# Side-chain preferences of a minibinder on a DUF2218 β-sheet

A phenylalanine lies on a β-strand of the target, a DUF2218 domain-containing protein from Actinomycetaceae, amid polar and charged neighbours. A 94-residue minibinder meets this surface mainly through helices 1 and 4. All structures and binding outcomes here are computed; none is measured.

Target sequence: MPYPTVSVAHVKTERPGRYAKQLASHMKKKIDTAYDPETNNGFLEFPNRGYCQLTAQTDTLVLRLEALAEEQAHLEHVIGIHLARFGVADQIKVSWERADGTAGDSCGPLTKEEVIAHRRAKEARMAAASA

Starting binder: MIEKMNLKEAREYKKILKKLIKTSSDYLREKISYKEAKKQYKYYIGQASDPKLYEEPYKLFLAGNVREALKLLIKLYQKASKREKKLEKEEKNQ

This is the structural model for those sequences.
């Protein structure tokens, strides 16, 4: 059964397959994912929340997100911010276009300082949780 | 069973799986219609030496669950790639 919303992002990069593989590998710890560079296709499955199809094309990573209406903005951000962080050197920007014609979330490009600050904040949070 | 395939069988399996992955992806990306996707599924499976290998993803496709068919096809492709690499390594070591 399809989800009620659709968002598409066309991420410009000379390395679309590299970022697709990196994203799928990173998220595999939490959700069901795959990416195969020989077929240029993959997915991220957010159980009962959404599904993102990953397609590598010439100089573009195409992301097609299907999601519950209440999850759409959050999943757009989760996917986009991870790619923006992975692609600091390439100045990755992820801008979602929604099928209903409204503007979706936008992430990046990020600076090295922003990524370092995020890492330090995460490390502090994880250390406090362990204590 | 992928574990029992010889090298030729694994390579044919991957070739047809790759076609079905593209078909499913094109449908989900709204590049082709369901009718056109079904025509392509039938065509590629019809070229297979053992069409039963594709039965599960085809059943998902026919039920309209193309998203699940694509997920299964990608996972099968990756398993077939591992089988192929194992067989190629065994041939080089003999």
């Amino acid at each position: 059964m399809p989800y009620p919303t659709v968002s598409v992002a066309h991420v410009k990069t000379e390395r679309p397959g590299r970022y697709a593989k990196q994203l799928a590998s990173h998220m595999k710890k939490k959700i069901d994912t795959a990416y195969d560079p020989e077929t240029n296709n993959g997915f991220l499955e957010f159980p009962n929340r959404g599904y993102c199809q990953l397609t590598a094309q010439t100089d573009t990573l195409v992301l097609r997100l299907e999601a519950l209406a209440e999850e759409q903005a959050h999943l757009e951000h989760v996917i986009g911010i991870h790619l923006a962080r992975f692609g600091v050197a390439d100045q990755i920007k992820v801008s979602w276009e929604r099928a209903d014609g409204t503007a979706g979330d936008s992430c990046g490009p990020l600076t090295k300082e922003e990524v370092i600050a995020h890492r330090r904040a995460k490390e502090a949070r994880m250390a406090a949780a362990s204590a | 069973m992928i574990e029992k395939m010889n090298l030729k069988e694994a390579r044919e399996y991957k070739k047809i799986l790759k076609k079905l992955i593209k078909t499913s992806s094109d449908y989900l990306r709204e590049k082709i219609s369901y009718k056109e996707a079904k025509k392509q599924y039938k065509y590629y499976i019809g070229q297979a030496s053992d069409p039963k290998l594709y039965e599960e993803p085809y059943k998902l496709f026919l039920a309209g669950n193309v998203r699940e068919a694509l997920k299964l096809l990608i996972k099968l492709y990756q398993k077939a790639s591992k089988r192929e690499k194992k067989l190629e390594k065994e041939e080089k070591n003999q």

Each candidate mutates the template, meaning the best binder so far, and is compared with it.

## 1. I74V

Binder I74, in helix 4, rests against target N41 and G42. Between I74V and the template, the predicted advantage in binding goes to the template. Valine only grazes target A34, D36 and N41, so shortening the side chain probably sacrifices useful packing.

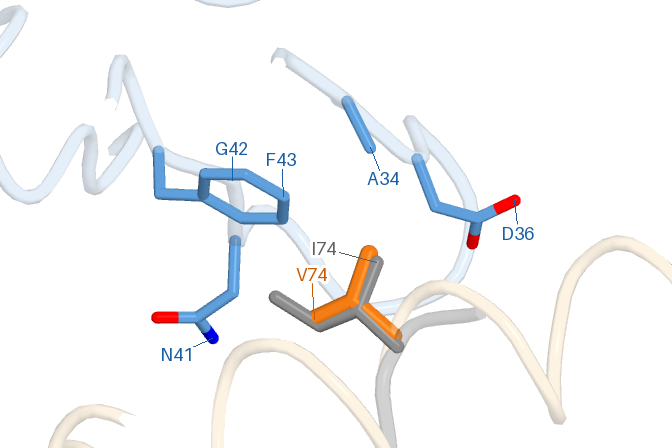
I74V near target A34, D36, N41, G42 and F43, with the old side chain gray, the new one orange and the target blue. Throughout, dashed lines are the polar contacts of just the one model drawn; only those that persist from model to model count as bonds in the text.

## 2. Y77R

Binder Y77, in helix 4, lies against target D36, E38 and T39 and hydrogen-bonds to E38. With the binder modified by Y77R, its predicted affinity falls. Arginine reaches the same residues and forms salt bridges with both carboxylates. These pairs may not repay the cost of desolvating and ordering a flexible, charged side chain.

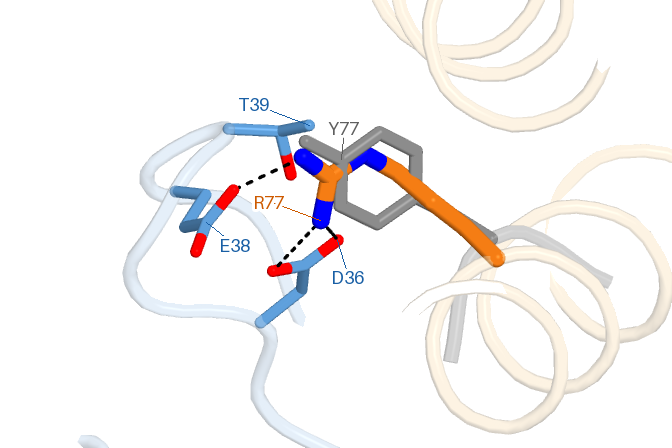
Y77R beside target D36, E38 and T39.

## 3. L28N

Binder L28, in helix 1, hydrogen-bonds through its backbone to target R64. With L28N, computed affinity stays about where it was, and the template is retained. The backbone bond survives and asparagine adds one to target Q53, which may merely replace a bond to water.

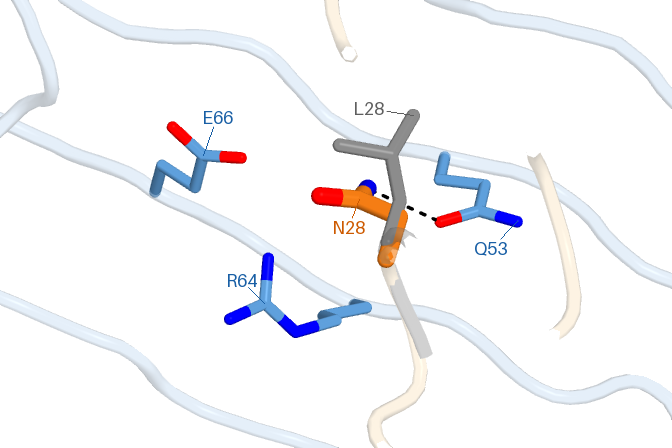
L28N with target Q53, R64 and E66.

## 4. I74V, Y77H and Q78M

In binder helix 4, I74 touches target N41 and G42, Y77 covers D36, E38 and T39, and Q78 touches D36 and bonds to the Y35 backbone. This variant shows increased predicted affinity and becomes the template, with all three mutations carried forward.

Binder H77 keeps the tyrosine's packing but hydrogen-bonds to target D36 instead of E38, while M78 lies against target Y35 and D36. V74 again makes little contact. Since I74V alone is unfavorable, the gain probably comes from the other mutations or from the combination.

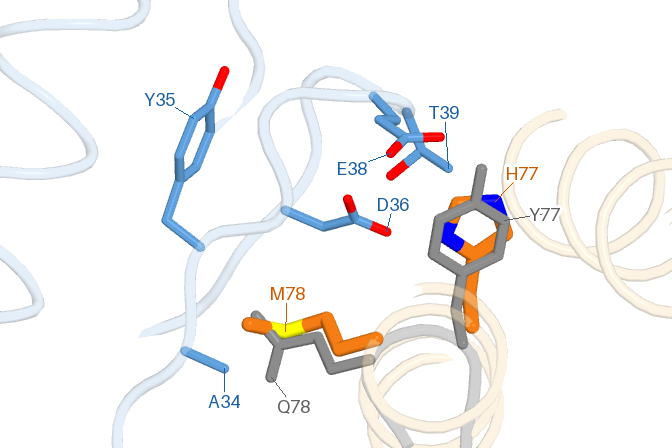
Y77H and Q78M with target A34, Y35, D36, E38 and T39.

## 5. H77F

Binder H77 hydrogen-bonds to target D36 and contacts D36, E38 and T39. Comparing H77F with the template, modelled binding strongly favors the template. Phenylalanine covers the same residues but cannot donate the bond. This acidic patch appears to suit a ring with a polar group better than either a nonpolar ring or a long cation.

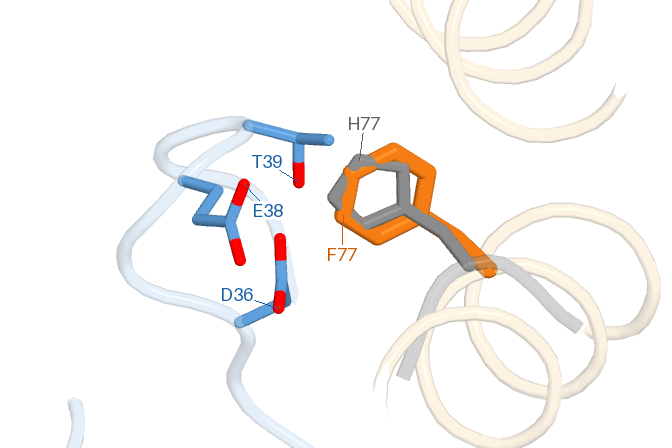
H77F against target D36, E38 and T39.

## 6. L70Y

Binder L70, in helix 4, leans on target Q53. The L70Y mutation raises predicted affinity and is carried into the template. Tyrosine still touches Q53, extends over target N41, and hydrogen-bonds to N41 and the G42 backbone. Broad packing combined with a polar tip plausibly outweighs the contacts that binder K18 and I21 lose at target E38 and T39.

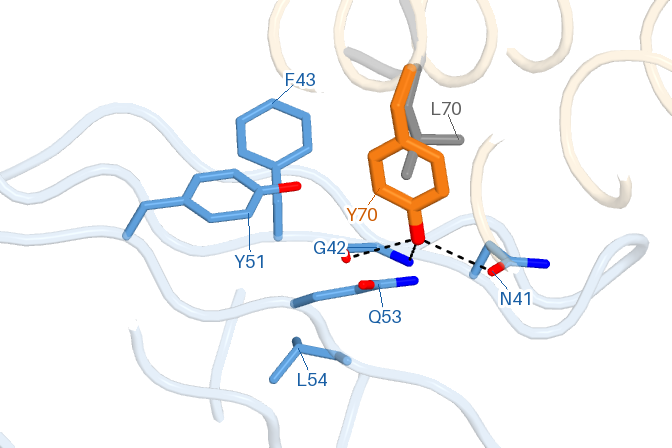
L70Y among target N41, G42, F43, Y51, Q53 and L54.

## 7. E30Y

Binder E30, in a loop, forms a salt bridge with target R64. With E30Y, the expected affinity falls. Tyrosine hydrogen-bonds to R64 but is neutral, which suggests that the negative charge itself contributes.

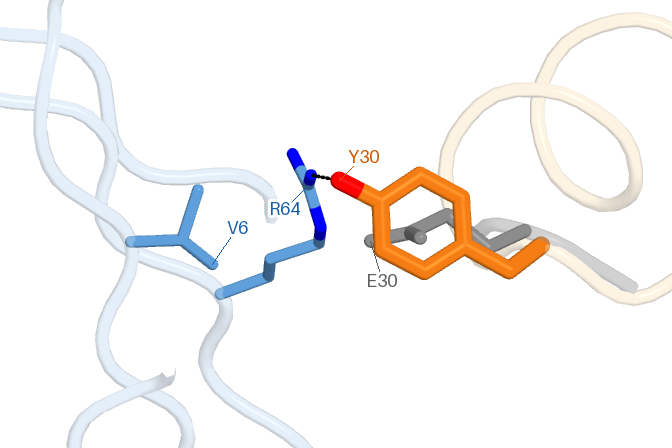
E30Y near target V6 and R64.

## 8. R29Q, R67Y and K75N

Binder R29, in helix 1, touches target Q53. In helix 4, R67 contacts target Y3 and Y51 and pairs with E66, while K75 contacts target F43 and pairs with D32. The variant roughly matches the template in predicted affinity and is not adopted.

Binder Q29 hydrogen-bonds to target T55, Y67 bonds to E45 and lies against E45 and Y51, and N75 still touches F43. These contacts may offset the lost salt bridges, although the individual effects cannot be separated.

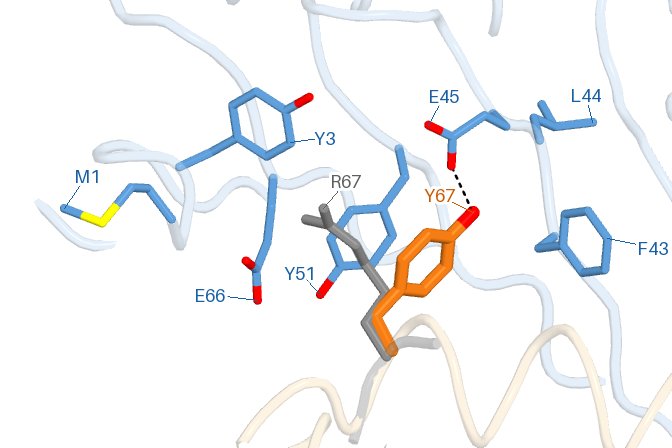
R67Y with target M1, Y3, F43, L44, E45, Y51 and E66.

## 9. R29N, R67H and Y70F

Binder R29 touches target Q53, R67 engages Y3, Y51 and E66, and Y70 bonds to N41 and G42. Between this variant and the template, computed binding favors the template.

Binder N29 barely reaches the target, and H67 contacts target P2 and Y51, with a hydrogen bond replacing the E66 salt bridge. F70 rests on target N41 and F43 without hydrogen bonds. The missing hydroxyl is a plausible cost, but any of the mutations could contribute.

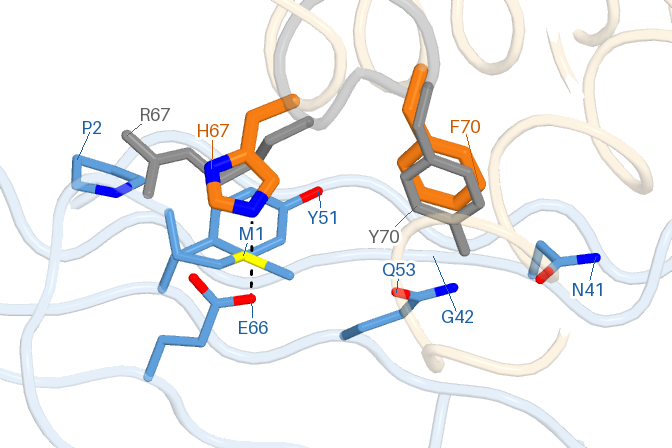
Y70F and R67H with target M1, P2, N41, G42, Y51, Q53 and E66.

## 10. R29L, E30R and M78Y

Binder R29 touches target Q53, E30 pairs with R64, and M78 lies on Y35 and D36. When the binder is modified at these sites, its predicted affinity falls sharply. L29 spreads over target Q53, T55 and R64, but R30 puts a positive charge beside R64, and Y78 only brushes D36. Repulsion and lost packing may both be involved.

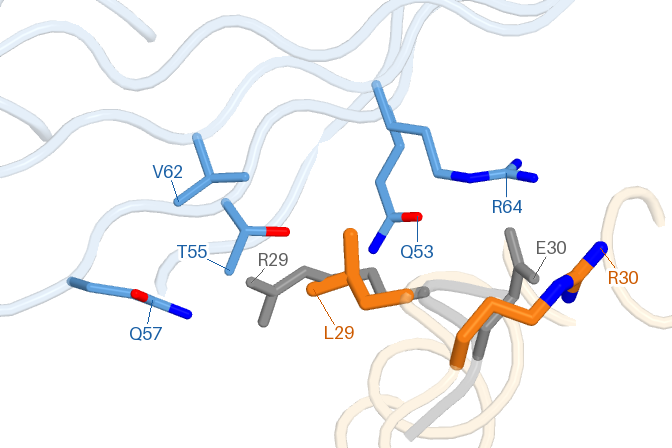
R29L and E30R with target Q53, T55, Q57, V62 and R64.

## 11. Y70R

Binder Y70 covers target N41 and Q53 and hydrogen-bonds to N41 and the G42 backbone. With Y70R, modelled affinity drops steeply. Arginine reproduces these contacts, so they do not explain the result. Elsewhere, binder R67 loses target Y3 and E66, and R29 loses Q53. A flexible cation may fit this uncharged spot poorly and disturb its neighbours.

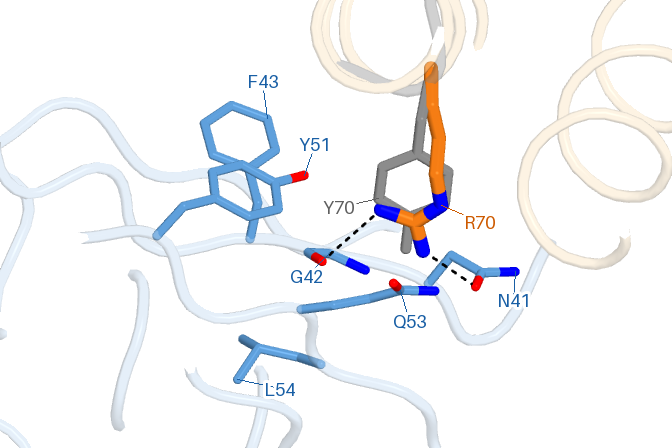
Y70R among target N41, G42, F43, Y51, Q53 and L54.

## 12. I21K, L28K and R29I

Along binder helix 1, I21 touches target N41, the L28 backbone bonds to R64, and R29 touches Q53. The variant has greatly decreased predicted affinity. Its placement on the target is too uncertain to interpret contacts. Replacing hydrophobic side chains with lysines may disturb the interface or the binder's own packing.

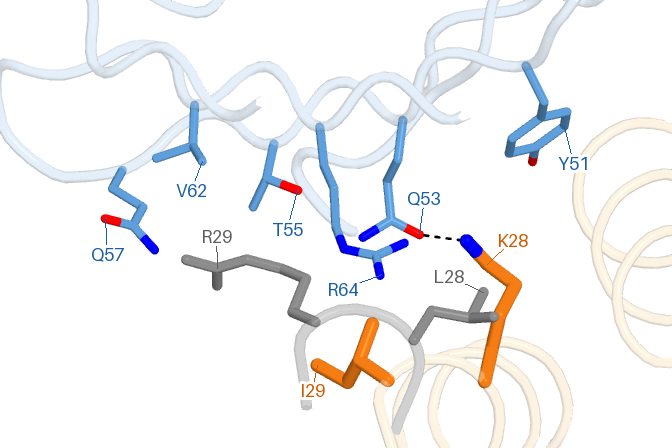
L28K and R29I with target Y51, Q53, T55, Q57, V62 and R64.

## 13. I21V, R29M and K75S

Binder I21 contacts target N41, R29 contacts Q53, and K75 engages D32 and F43. Set against this variant, the template has the advantage in predicted binding.

Binder V21 touches target T39 and N41, and M29 reaches Q53, V62 and R64. S75 makes no lasting contact, although binder K71 takes up the pairing with target D32. Lost packing on F43, which N75 preserves in candidate 8, may be part of the cost.

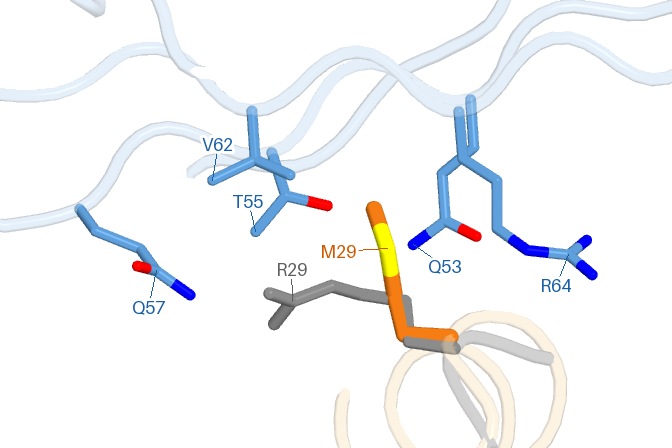
R29M with target Q53, T55, Q57, V62 and R64.

## 14. R67Q

Binder R67 lies against target Y3 and Y51 and forms a salt bridge with E66. Modifying the binder by R67Q greatly lowers its computed affinity. The binder docks differently, with Q67 touching target T39 and bonding to the E38 backbone. Arginine probably helps fix the orientation. Charge may not be essential, since neutral Y67, which retains contact with Y51, is tolerated within candidate 8.

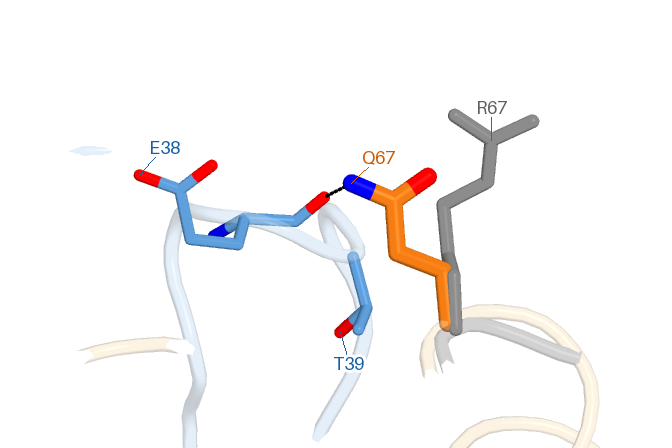
R67Q near target E38 and T39, with the template binder superimposed on the variant's pose.

## 15. Y70D

Binder Y70 spans target N41, G42 and Q53. With Y70D, predicted affinity falls a long way. Aspartate gives up those contacts and hydrogen-bonds to target Y51, while binder K71 loses its packing on that ring. A short carboxylate probably offers too little surface and is costly to shield from water.

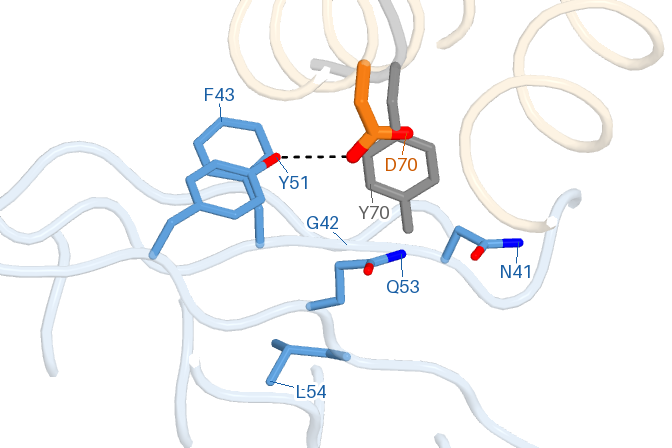
Y70D among target N41, G42, F43, Y51, Q53 and L54.

## 16. K71I, V74M and K75I

In binder helix 4, K71 contacts target F43 and Y51 and pairs with E45, V74 grazes A34, D36 and N41, and K75 engages D32 and F43. The variant's expected affinity is far below the template's.

Binder I71 keeps the aromatic contacts and M74 packs against target N41, G42 and F43, but I75 has no stable partner. Both salt bridges disappear, as does the bond from binder Y70 to the target G42 backbone. Extra hydrophobic packing apparently cannot make up these combined losses.

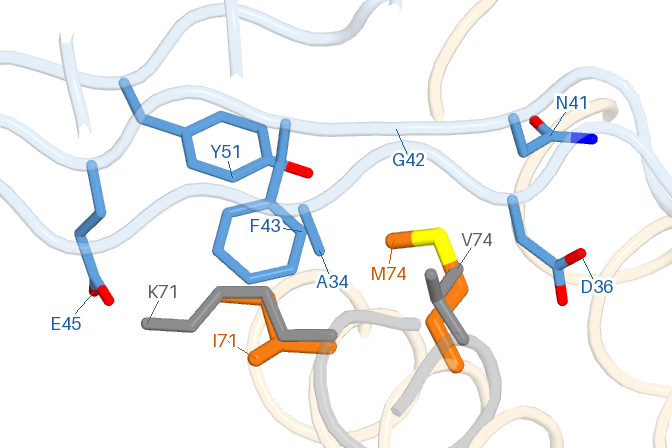
K71I and V74M with target A34, D36, N41, G42, F43, E45 and Y51.

## 17. L28F, E30K and K85N

Binder L28 and E30 engage target R64 by backbone bond and salt bridge, respectively, while K85, in helix 4, skims target E38. Between variant and template, predicted binding favors the template by a wide margin.

Binder F28 keeps the backbone bond, K30 scarcely touches R64, and N85 has no persistent contact. Charge reversal at position 30 is the likeliest cause, consistent with candidates 7 and 10, though it is not isolated here.

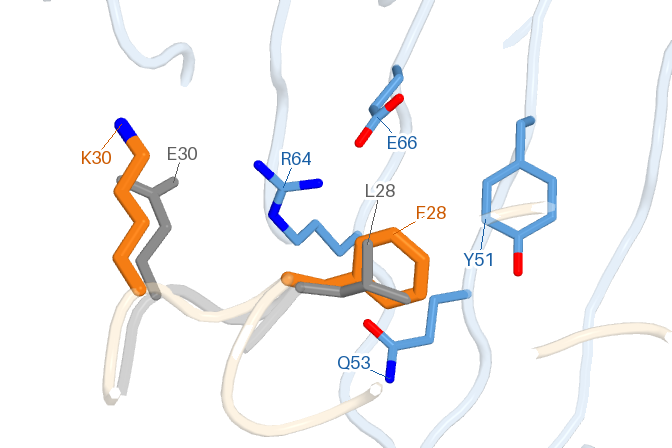
L28F and E30K with target Y51, Q53, R64 and E66.

## 18. Y70A

Binder Y70 supplies packing and hydrogen bonds around target N41, G42 and Q53. The Y70A mutation lowers modelled affinity. Alanine has no consistent contact with the target. The penalty is smaller than for arginine or aspartate, suggesting that a charge here costs more than an unfilled space.

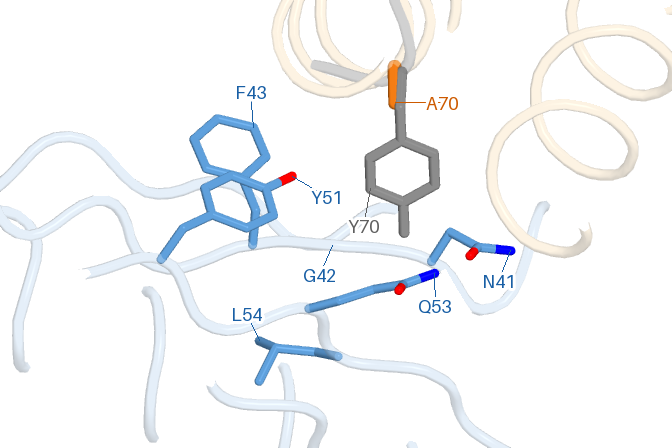
Y70A among target N41, G42, F43, Y51, Q53 and L54.

## 19. I21K, K71V and K85E

Binder I21 touches target N41, K71 engages F43, Y51 and E45, and K85 lies at the fringe of E38. With these mutations, predicted affinity falls steeply, and no reliable arrangement of the complex emerges. Candidate 12 shares both I21K and this uncertainty, which casts suspicion on that mutation. However, K71V also removes the partner of target E45, and K85E adds a negative charge near E38.

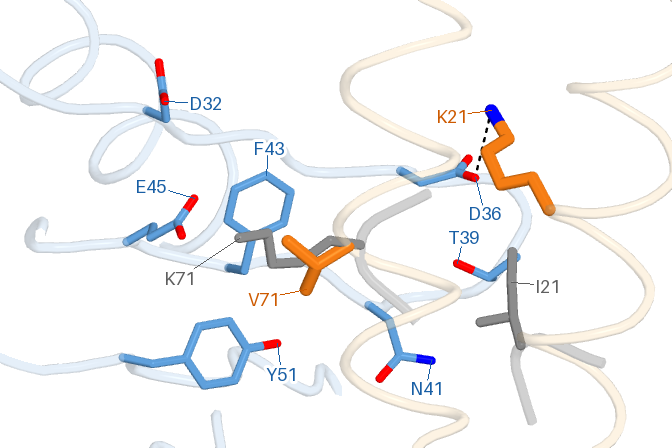
K71V and I21K with target D32, D36, T39, N41, F43, E45 and Y51.

## The resulting design

The best design overall is candidate 6, carrying L70Y, I74V, Y77H and Q78M. It is predicted to bind far better than the starting binder, and its interface is modelled with confidence.

Final binder: MIEKMNLKEAREYKKILKKLIKTSSDYLREKISYKEAKKQYKYYIGQASDPKLYEEPYKLFLAGNVREAYKLLVKLHMKASKREKKLEKEEKNQ

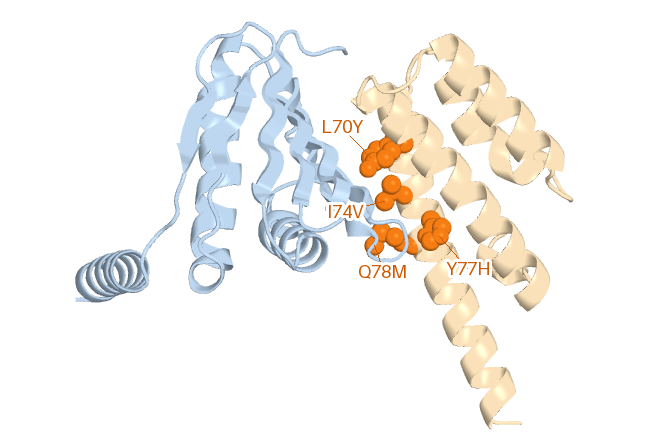
The final complex, with the target pale blue, the binder pale orange and the side chains that differ from the start shown as orange spheres.

## What the target asks of a binder

The predictions favor polar rings at two positions in binder helix 4. Position 70 does best with tyrosine, covering target N41 and Q53 and bonding to N41 and the G42 backbone. Position 77 suits histidine, bonded to target D36. Methionine at 78 and valine at 74 are supported only in combination with that histidine.

Around these rings, the models favor complementary charges: binder E30 opposite target R64, R67 beside Y51 and E66, and K71 across F43 and Y51 toward E45. Binder K75, near target D32 and F43, appears more replaceable. In helix 1, position 28 binds through its backbone and accepts asparagine, while position 21 is probably best kept hydrophobic.

The predictions disfavor charged or very small residues at binder position 70, phenylalanine or arginine at 77, glutamine at 67, and loss of the acid at 30. On less direct evidence, they also disfavor lysine at 21 and branched hydrophobic residues in place of the lysines at 71 and 75.